# Designing a minibinder against a bacterial cell division protein

The target is a bacterial protein involved in cell division, or possibly one domain of it.

Target sequence: MKYLLVAEIANHFRCIDMIIDDAKAALTEKFIKELHLVLKNGTSDSRKDWFAVGDYKKLPNEVGGRNTALPEKVADKMKALLTEYSTKEEKTFEDILDFHVKFERIHPFQDGNGRVGRLIMFKECLKYNIVPFIIEDNLKMFYYRGLKEWDNEKGYLTDTCLTAQDKYKAYLDYFRITY

Starting binder sequence: MEERSDEERAEFQASVLKGMVDFPWDLFDEHGGDLSPDEREAIVRRARDYVRSSFAERLRRVIRFR

Folding the sequences together gives this model.
Amino acid sequence: MKYLLVAEIANHFRCIDMIIDDAKAALTEKFIKELHLVLKNGTSDSRKDWFAVGDYKKLPNEVGGRNTALPEKVADKMKALLTEYSTKEEKTFEDILDFHVKFERIHPFQDGNGRVGRLIMFKECLKYNIVPFIIEDNLKMFYYRGLKEWDNEKGYLTDTCLTAQDKYKAYLDYFRITY
Amino acid sequence: MEERSDEERAEFQASVLKGMVDFPWDLFDEHGGDLSPDEREAIVRRARDYVRSSFAERLRRVIRFR
């Protein structure tokens, strides 16, 4: 069990390498599936017949106790989401957050949706020259509230992500990375 | 508070590196309830090793802000 946890953590950092190396690449269904493939390759989940690695979920799942897209609807919903996202040549901070919220509501993978979704946010920030951010552990409850309340009050998620972005600017300063 | 020990500088650097790479806290929440302090430290050190080599330089090449 703990050996496989360490492997899954290593896979996460391989995903980080991937999103840095391909930051400017278009966000595609293939790229999103490849992130999941890298993230879950060689994990205990990858050995289960019902767990698709690098492909969409086979069984219904939930996020925060709420139903998500049914497995048979995921492909169509993901295509629609990516088509909607592609309509603007430039992306704003809000566009990236809106994609993230919608991605998490679809919940396309059997597991790892939160990690894949946050990796995508980081990558898309880099692509569109927005200072990226990391939702660290101490912000996770505000982040979950922000996801829940997006349709009613975008400020919760927006302010949480702006706070994380401010902290990330301090990290860039530490590494002497001009932004 | 005025001066940092070698251990304090290393801890600050580890915090920065952790913050830059989205340390997978949800994975710890899911699997890590029984991890000892030593095991947690080993995982953090492994994360540092993956980030430390050329990460800042690779990120610098991609970041262009105004």

Every statement about binding here comes from a prediction, and the structures too were computed rather than measured.

## The binder's helices and the target's aromatic residues

With the binder substitutions Met20→Arg and Leu59→Glu in place, predicted binding fell. Met20 had rested against the target's Tyr168, Tyr171 and Phe175, and Leu59 against its Phe122, Leu126 and Ile177. The mutant could not be placed reliably on the target. Burying a charge among such residues is costly, so either substitution could have been responsible.

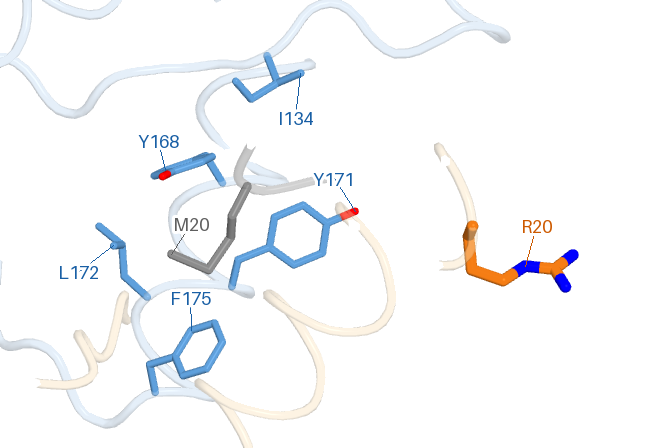
Met20→Arg, with the mutant laid onto the earlier pose near target Tyr168, Tyr171 and Phe175 (old side chain gray, new one orange, target residues blue). Each close-up shows one of several predicted models, with close polar atoms joined by dashes; some don't hold up in repeat predictions, and the text doesn't count them.

The predicted binding call for Leu27→Ser with Val51→Ala was essentially no change. Serine gave up the leucine's contacts with the target's Leu5, Glu8 and Ile9, while binder position 51 made no lasting contact in either form. The Leu27 patch apparently contributed little, and the starting design remained the running best.

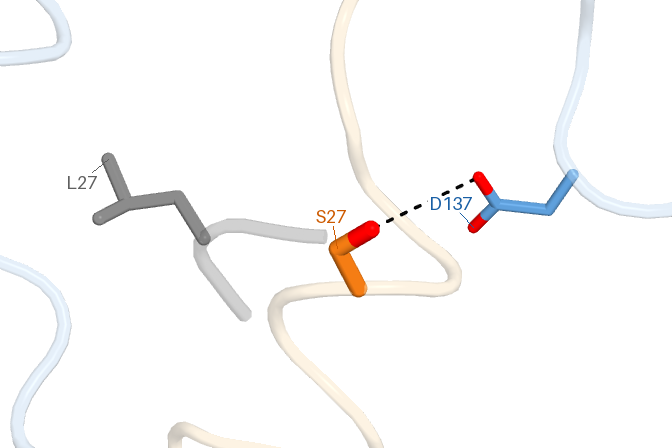
Leu27→Ser, with the old binder laid onto the new pose, near target Asp137.

With Ala47→Phe and Val51→Arg introduced, the modelled affinity held roughly steady. Phenylalanine lay against the target's Phe13, as alanine had, and the arginine found no stable partner. There seemed to be room for a ring at binder position 47 but no evident reward, and neither substitution was kept.

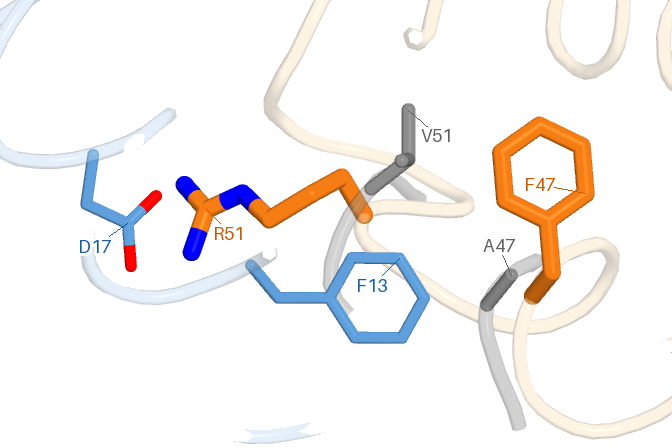
Ala47→Phe and Val51→Arg, with target Phe13 and Asp17.

With Val16→Ile and Arg58→Tyr in place, predicted binding dropped. Val16 had touched the target's Tyr171 and Phe175, and Arg58 had formed salt bridges with its Asp17 and Asp21. Tyrosine cannot replace that charge pairing, and isoleucine may have crowded the aromatic rings. The mutant's placement was too uncertain to separate these explanations.

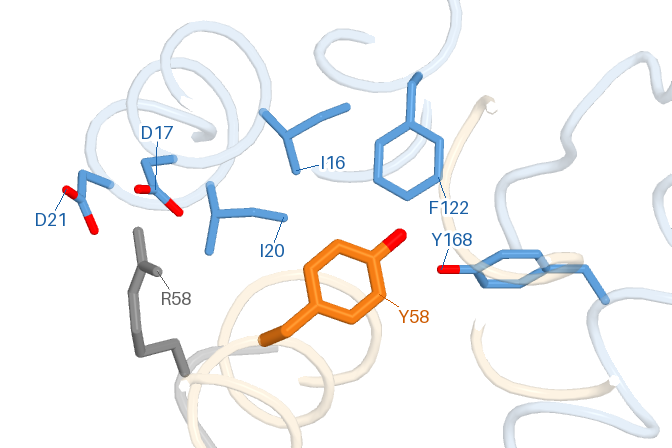
Arg58→Tyr, with the mutant laid onto the earlier pose, among target Ile16, Asp17, Ile20 and Asp21.

The computed binding call for Arg4→Leu with Ala56→Leu was a large gain. Binder position 4 had no persistent contact before or after. Leu56 met the target's Phe175 as alanine had, and its larger nonpolar surface plausibly covered the ring better, although it was not tested alone. Elsewhere, the binder's Lys18 reached target Glu136, while its Leu59 loosened from target Leu126 and Ile177. This mutant became the running best, and both leucines were carried forward.

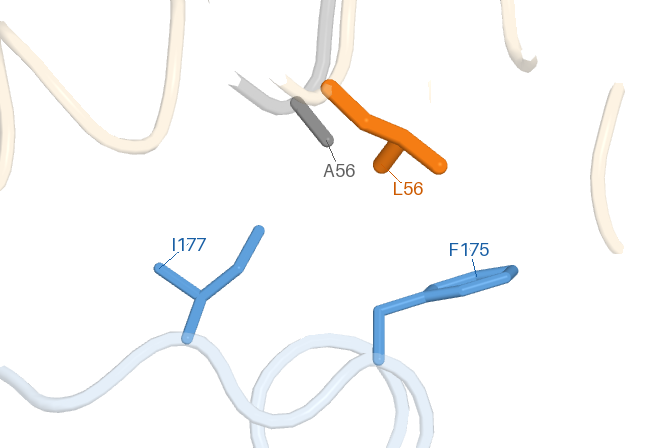
Ala56→Leu, with target Phe175 and Ile177.

## Helix 1 and the far end of helix 3

With Lys18→Tyr and Met20→Phe introduced, the predicted affinity fell sharply. Lys18 had lain against the target's Glu136 and paired with its Asp137, while Met20 had sat among the target's aromatic rings and made a backbone hydrogen bond to its Tyr168. Neither replacement held a contact. A rigid ring may fit this site less well than flexible methionine, but the lost salt bridge could also have mattered.

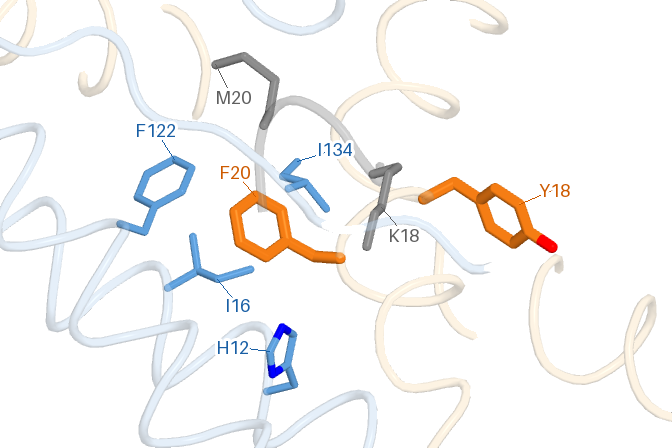
Met20→Phe and Lys18→Tyr, with the old binder laid onto the new pose, near target His12, Ile16, Phe122 and Ile134.

With Met1→Arg and Arg60→Leu in place, modelled binding fell steeply. The binder's first residue lost its contact with the target's Tyr174. Leu60 still touched target Ile177, but its side chain could not reproduce the arginine's hydrogen bond to the backbone of target Phe175. That bond may help fasten helix 3, though the loss at Tyr174 offered another explanation.

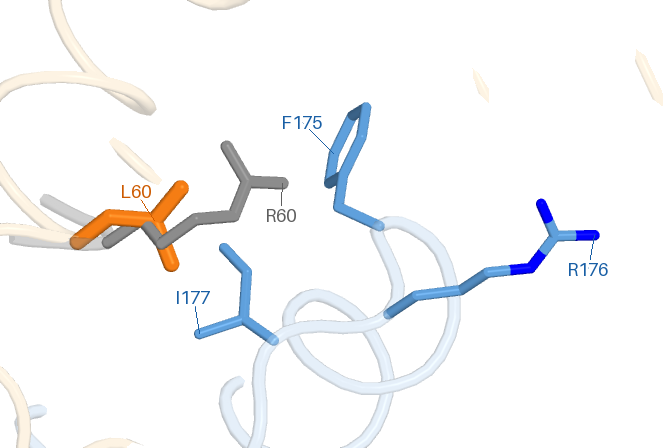
Arg60→Leu, with target Phe175, Arg176 and Ile177.

The predicted binding call for Arg58→Glu with Ile63→Val was a loss. Glu58 touched the target's Ile20 but gave up the salt bridges, putting a negative charge near the target's Asp17 and Asp21. Ile63 had nestled among target Leu126, Leu172, Ile177 and Tyr179, whereas the shorter valine only grazed Leu126. Poorer charge matching and poorer filling were both plausible causes.

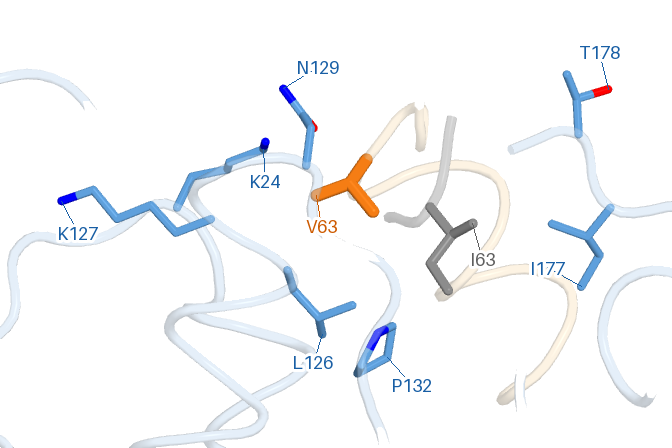
Ile63→Val, with target residues including Leu126, Pro132 and Ile177.

With Phe28→His and Leu59→Asp introduced, the computed affinity dropped greatly. Phe28 had lain on the target's Ile9, and Leu59 had lightly brushed its Leu126, Tyr168, Leu172 and Ile177. No dependable binding arrangement emerged. As with the earlier glutamate, an acid at binder position 59 probably suited these nonpolar surroundings badly, even though the leucine's contacts had been light. The more polar histidine may have added to the cost.

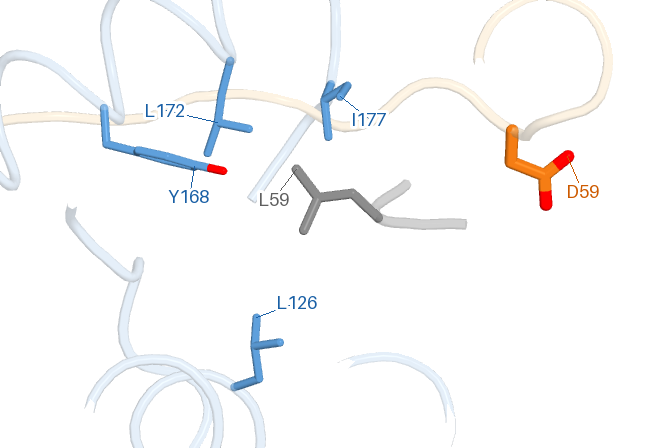
Leu59→Asp, with the mutant laid onto the earlier pose, among target Leu126, Tyr168, Leu172 and Ile177.

## Along the target's N-terminal helix

With His31→Met and Phe55→Leu in place, predicted binding stayed about level. Methionine took over the histidine's contact with the target's Leu5. Leu55 only skimmed target Ile16 and Ile20, where phenylalanine had sat more firmly, but the binder's Leu27 and Arg58 picked up contacts with target Leu5 and Ile20, respectively. These may have compensated, and the running best was unchanged.

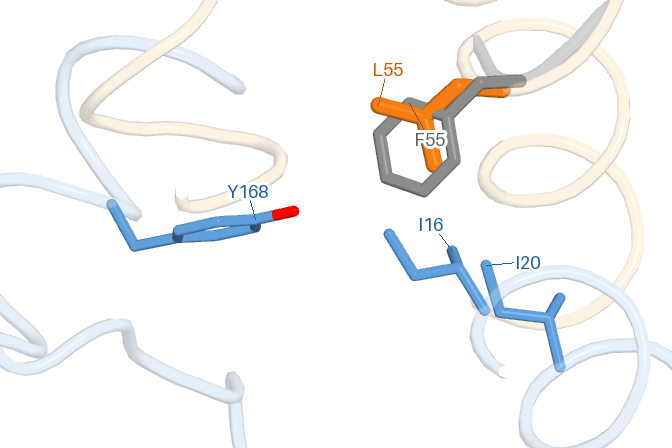
Phe55→Leu, with target Ile16, Ile20 and Tyr168.

The modelled binding call for Met1→Phe with Tyr50→Asp was a loss. The binder's first residue again lost touch with the target's Tyr174. Tyr50 had covered target Phe13, Ile16 and Asp17 and hydrogen-bonded to the last of these, and aspartate kept none of this. It lacks the ring's reach and shares the charge of Asp17, making it a likely contributor to the decline.

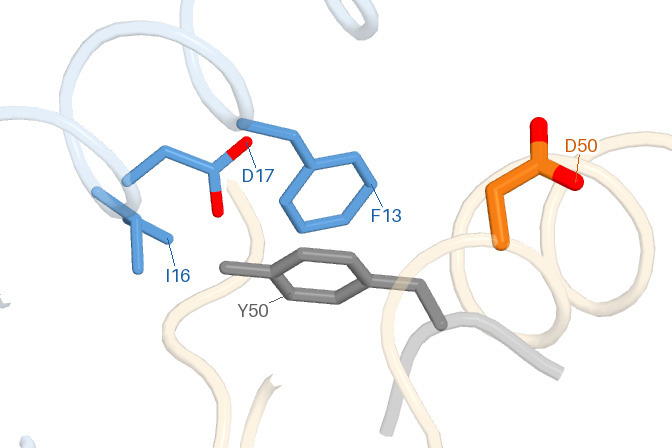
Tyr50→Asp, with target Phe13, Ile16 and Asp17.

With Asp34→Glu and Ala47→Val introduced, the predicted affinity fell. Asp34 had only brushed the target's Lys2, and glutamate made no regular contact. Val47 stayed on target Phe13, while the binder's Val21 lost its contact with that ring. Since phenylalanine had been tolerated at binder position 47, size alone was an unlikely cause. Valine branches close to the backbone and may have suited the helix less well.

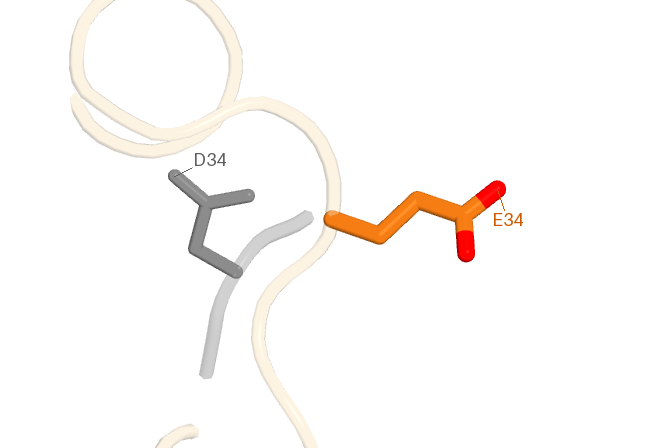
Asp34→Glu, with the old binder laid onto the new pose and no target residue close enough to be drawn.

With Lys18→Pro and Glu39→Asp in place, computed binding declined. Asp39 preserved the salt bridge to the target's Lys2. Pro18 lost the lysine's pairing with target Asp137 and made only glancing contact with target Ile134 and Glu136. Proline cannot donate a backbone hydrogen bond and may have distorted helix 1, where the binder's Ser15 and Val21 lost hydrogen bonds to target Tyr171 and His12, respectively.

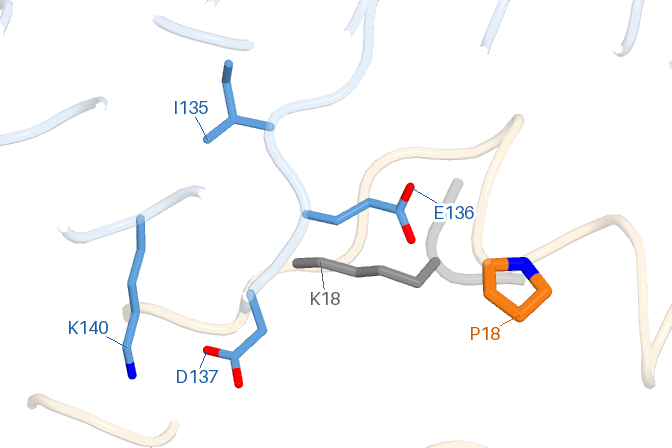
Lys18→Pro, with target Ile135, Glu136, Asp137 and Lys140.

## The binder's loops and their neighboring helices

The predicted binding call for Phe23→His with Phe65→Leu was a large loss. Phe23 had rested on the target's Ile9 and Phe13, but histidine only grazed its Arg115. Phe65 had contacted target Asn129, Ile130, Val131 and Tyr179, but leucine merely brushed target Lys24. The binder also shifted on the target, perhaps because the more polar histidine no longer held the loop against its hydrophobic patch.

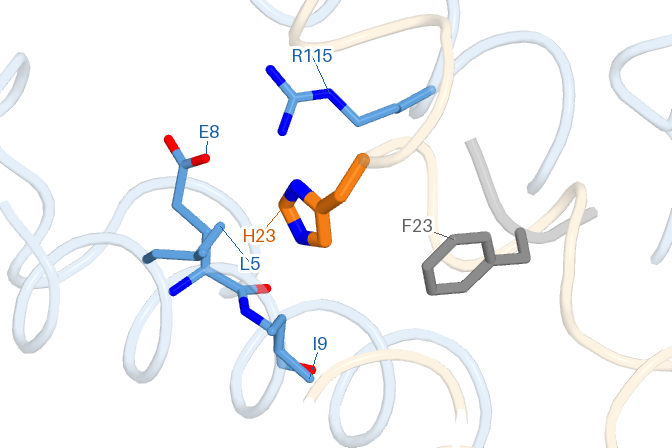
Phe23→His, with the old binder laid onto the new pose, near target Leu5, Glu8, Ile9 and Arg115.

With Pro24→Phe and Phe55→Ile introduced, the modelled affinity fell markedly. Pro24 had sat against the target's His12, and Phe55 against its Ile16 and Ile20. The mutant's position on the target was uncertain. Leucine had been tolerated at binder position 55, so losing that ring was probably not the whole explanation. Isoleucine's different branching, or the removal of a loop-stiffening proline, could have been at fault.

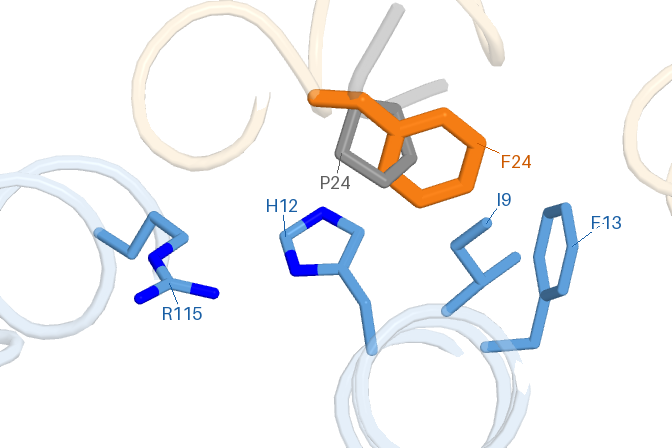
Pro24→Phe, with target Ile9, His12, Phe13 and Arg115.

With Gly19→Leu and Ile63→His in place, predicted binding dropped steeply. Leu19 pressed against the target's Glu136 and Tyr171, which glycine had hardly touched, but the binder's Ser15 lost its hydrogen bonds to that tyrosine. His63 left the hydrophobic pocket that isoleucine had filled. The added bulk may have displaced helix 1, and histidine was probably a poor match for the pocket.

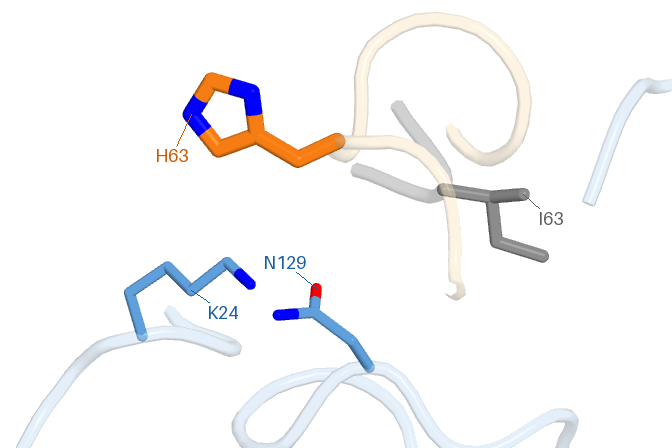
Ile63→His, with the old binder laid onto the new pose, near target Lys24 and Asn129.

The computed binding call for Asp34→Glu with Phe65→Gly was a gain. Glu34 now reached the target's Met1, while glycine gave up all the phenylalanine's contacts. The binder's Arg58 and Leu59 gained contacts with target Ile20, although its Lys18 lost the salt bridge to target Asp137. Removing the ring may have let helix 3 settle differently, but the contacts did not clearly explain the gain, and Glu34 had also appeared in a less favored mutant. Both substitutions were carried into the new running best.

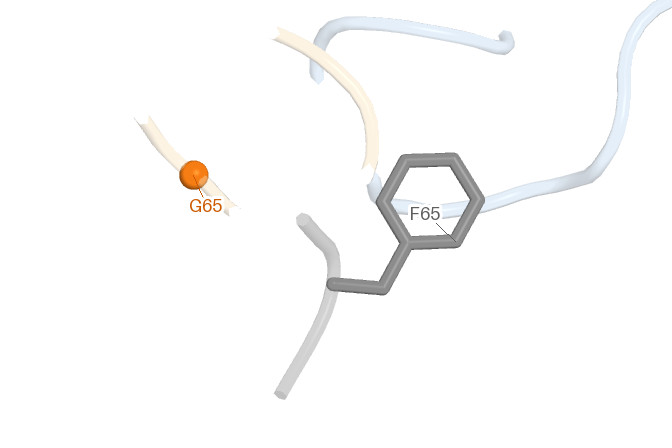
Phe65→Gly, with the old binder laid onto the new pose and no target residue close enough to be drawn.

With Glu34→Met and Arg60→Tyr introduced, the predicted affinity fell sharply. Met34 kept the contact with the target's Met1 and added one with its Lys2. Tyr60 still lay on target Ile177 but, like leucine before it, lost the hydrogen bond to the backbone of target Phe175. The recurrence pointed to Arg60, although each of its replacements had come with another substitution.

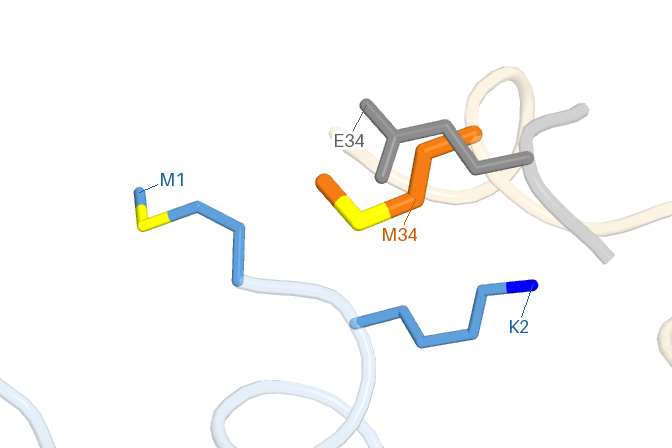
Glu34→Met, with target Met1 and Lys2.

## The assembled interface

The best design overall carried Arg4→Leu, Asp34→Glu, Ala56→Leu and Phe65→Gly. It was predicted to bind far better than the starting design, with a confidently modelled interface.

Its sequence: MEELSDEERAEFQASVLKGMVDFPWDLFDEHGGELSPDEREAIVRRARDYVRSSFLERLRRVIRGR

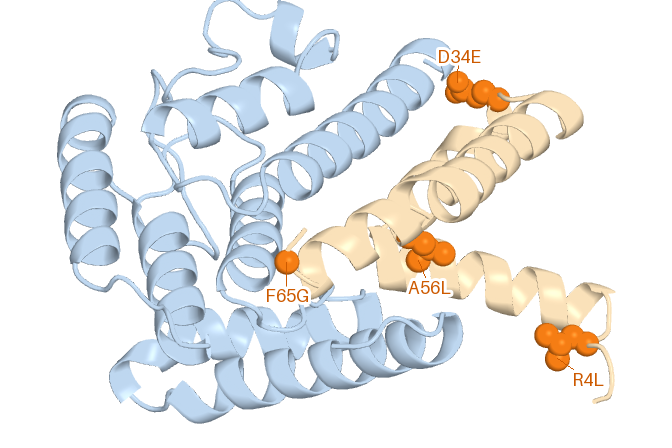
The whole final complex, with the target pale blue, the binder pale orange and the side chains that differ from the start as orange spheres.

## What this target wants from a binder

Because substitutions came in pairs, the preferences at individual positions are inferences. The predictions favor nonpolar coverage of the target's Tyr168, Tyr171 and Phe175, supplied by the binder's Val16, flexible Met20 and Leu56. They also favor aliphatic side chains at binder positions 59 and 63, with leucine near target Ile20 and Leu126 and isoleucine against target Leu172 and Tyr179. On the target's N-terminal helix, they favor the rings of the binder's Phe23 and Tyr50 over Phe13.

The favored polar contacts are those of the binder's Arg58 with target Asp17 and Asp21, its Arg60 with the backbone of target Phe175, and its Ser15 with target Tyr171. Binder positions 27, 31 and 51 appeared more forgiving, and the ring at 65 was dispensable in the best design.

The predictions argue against charge at binder positions 20 and 59, an acid at 50 or 58, and a shorter or polar residue at 63. They also discourage replacing Arg60 or Pro24, or putting proline at 18 or bulk at 19 in helix 1.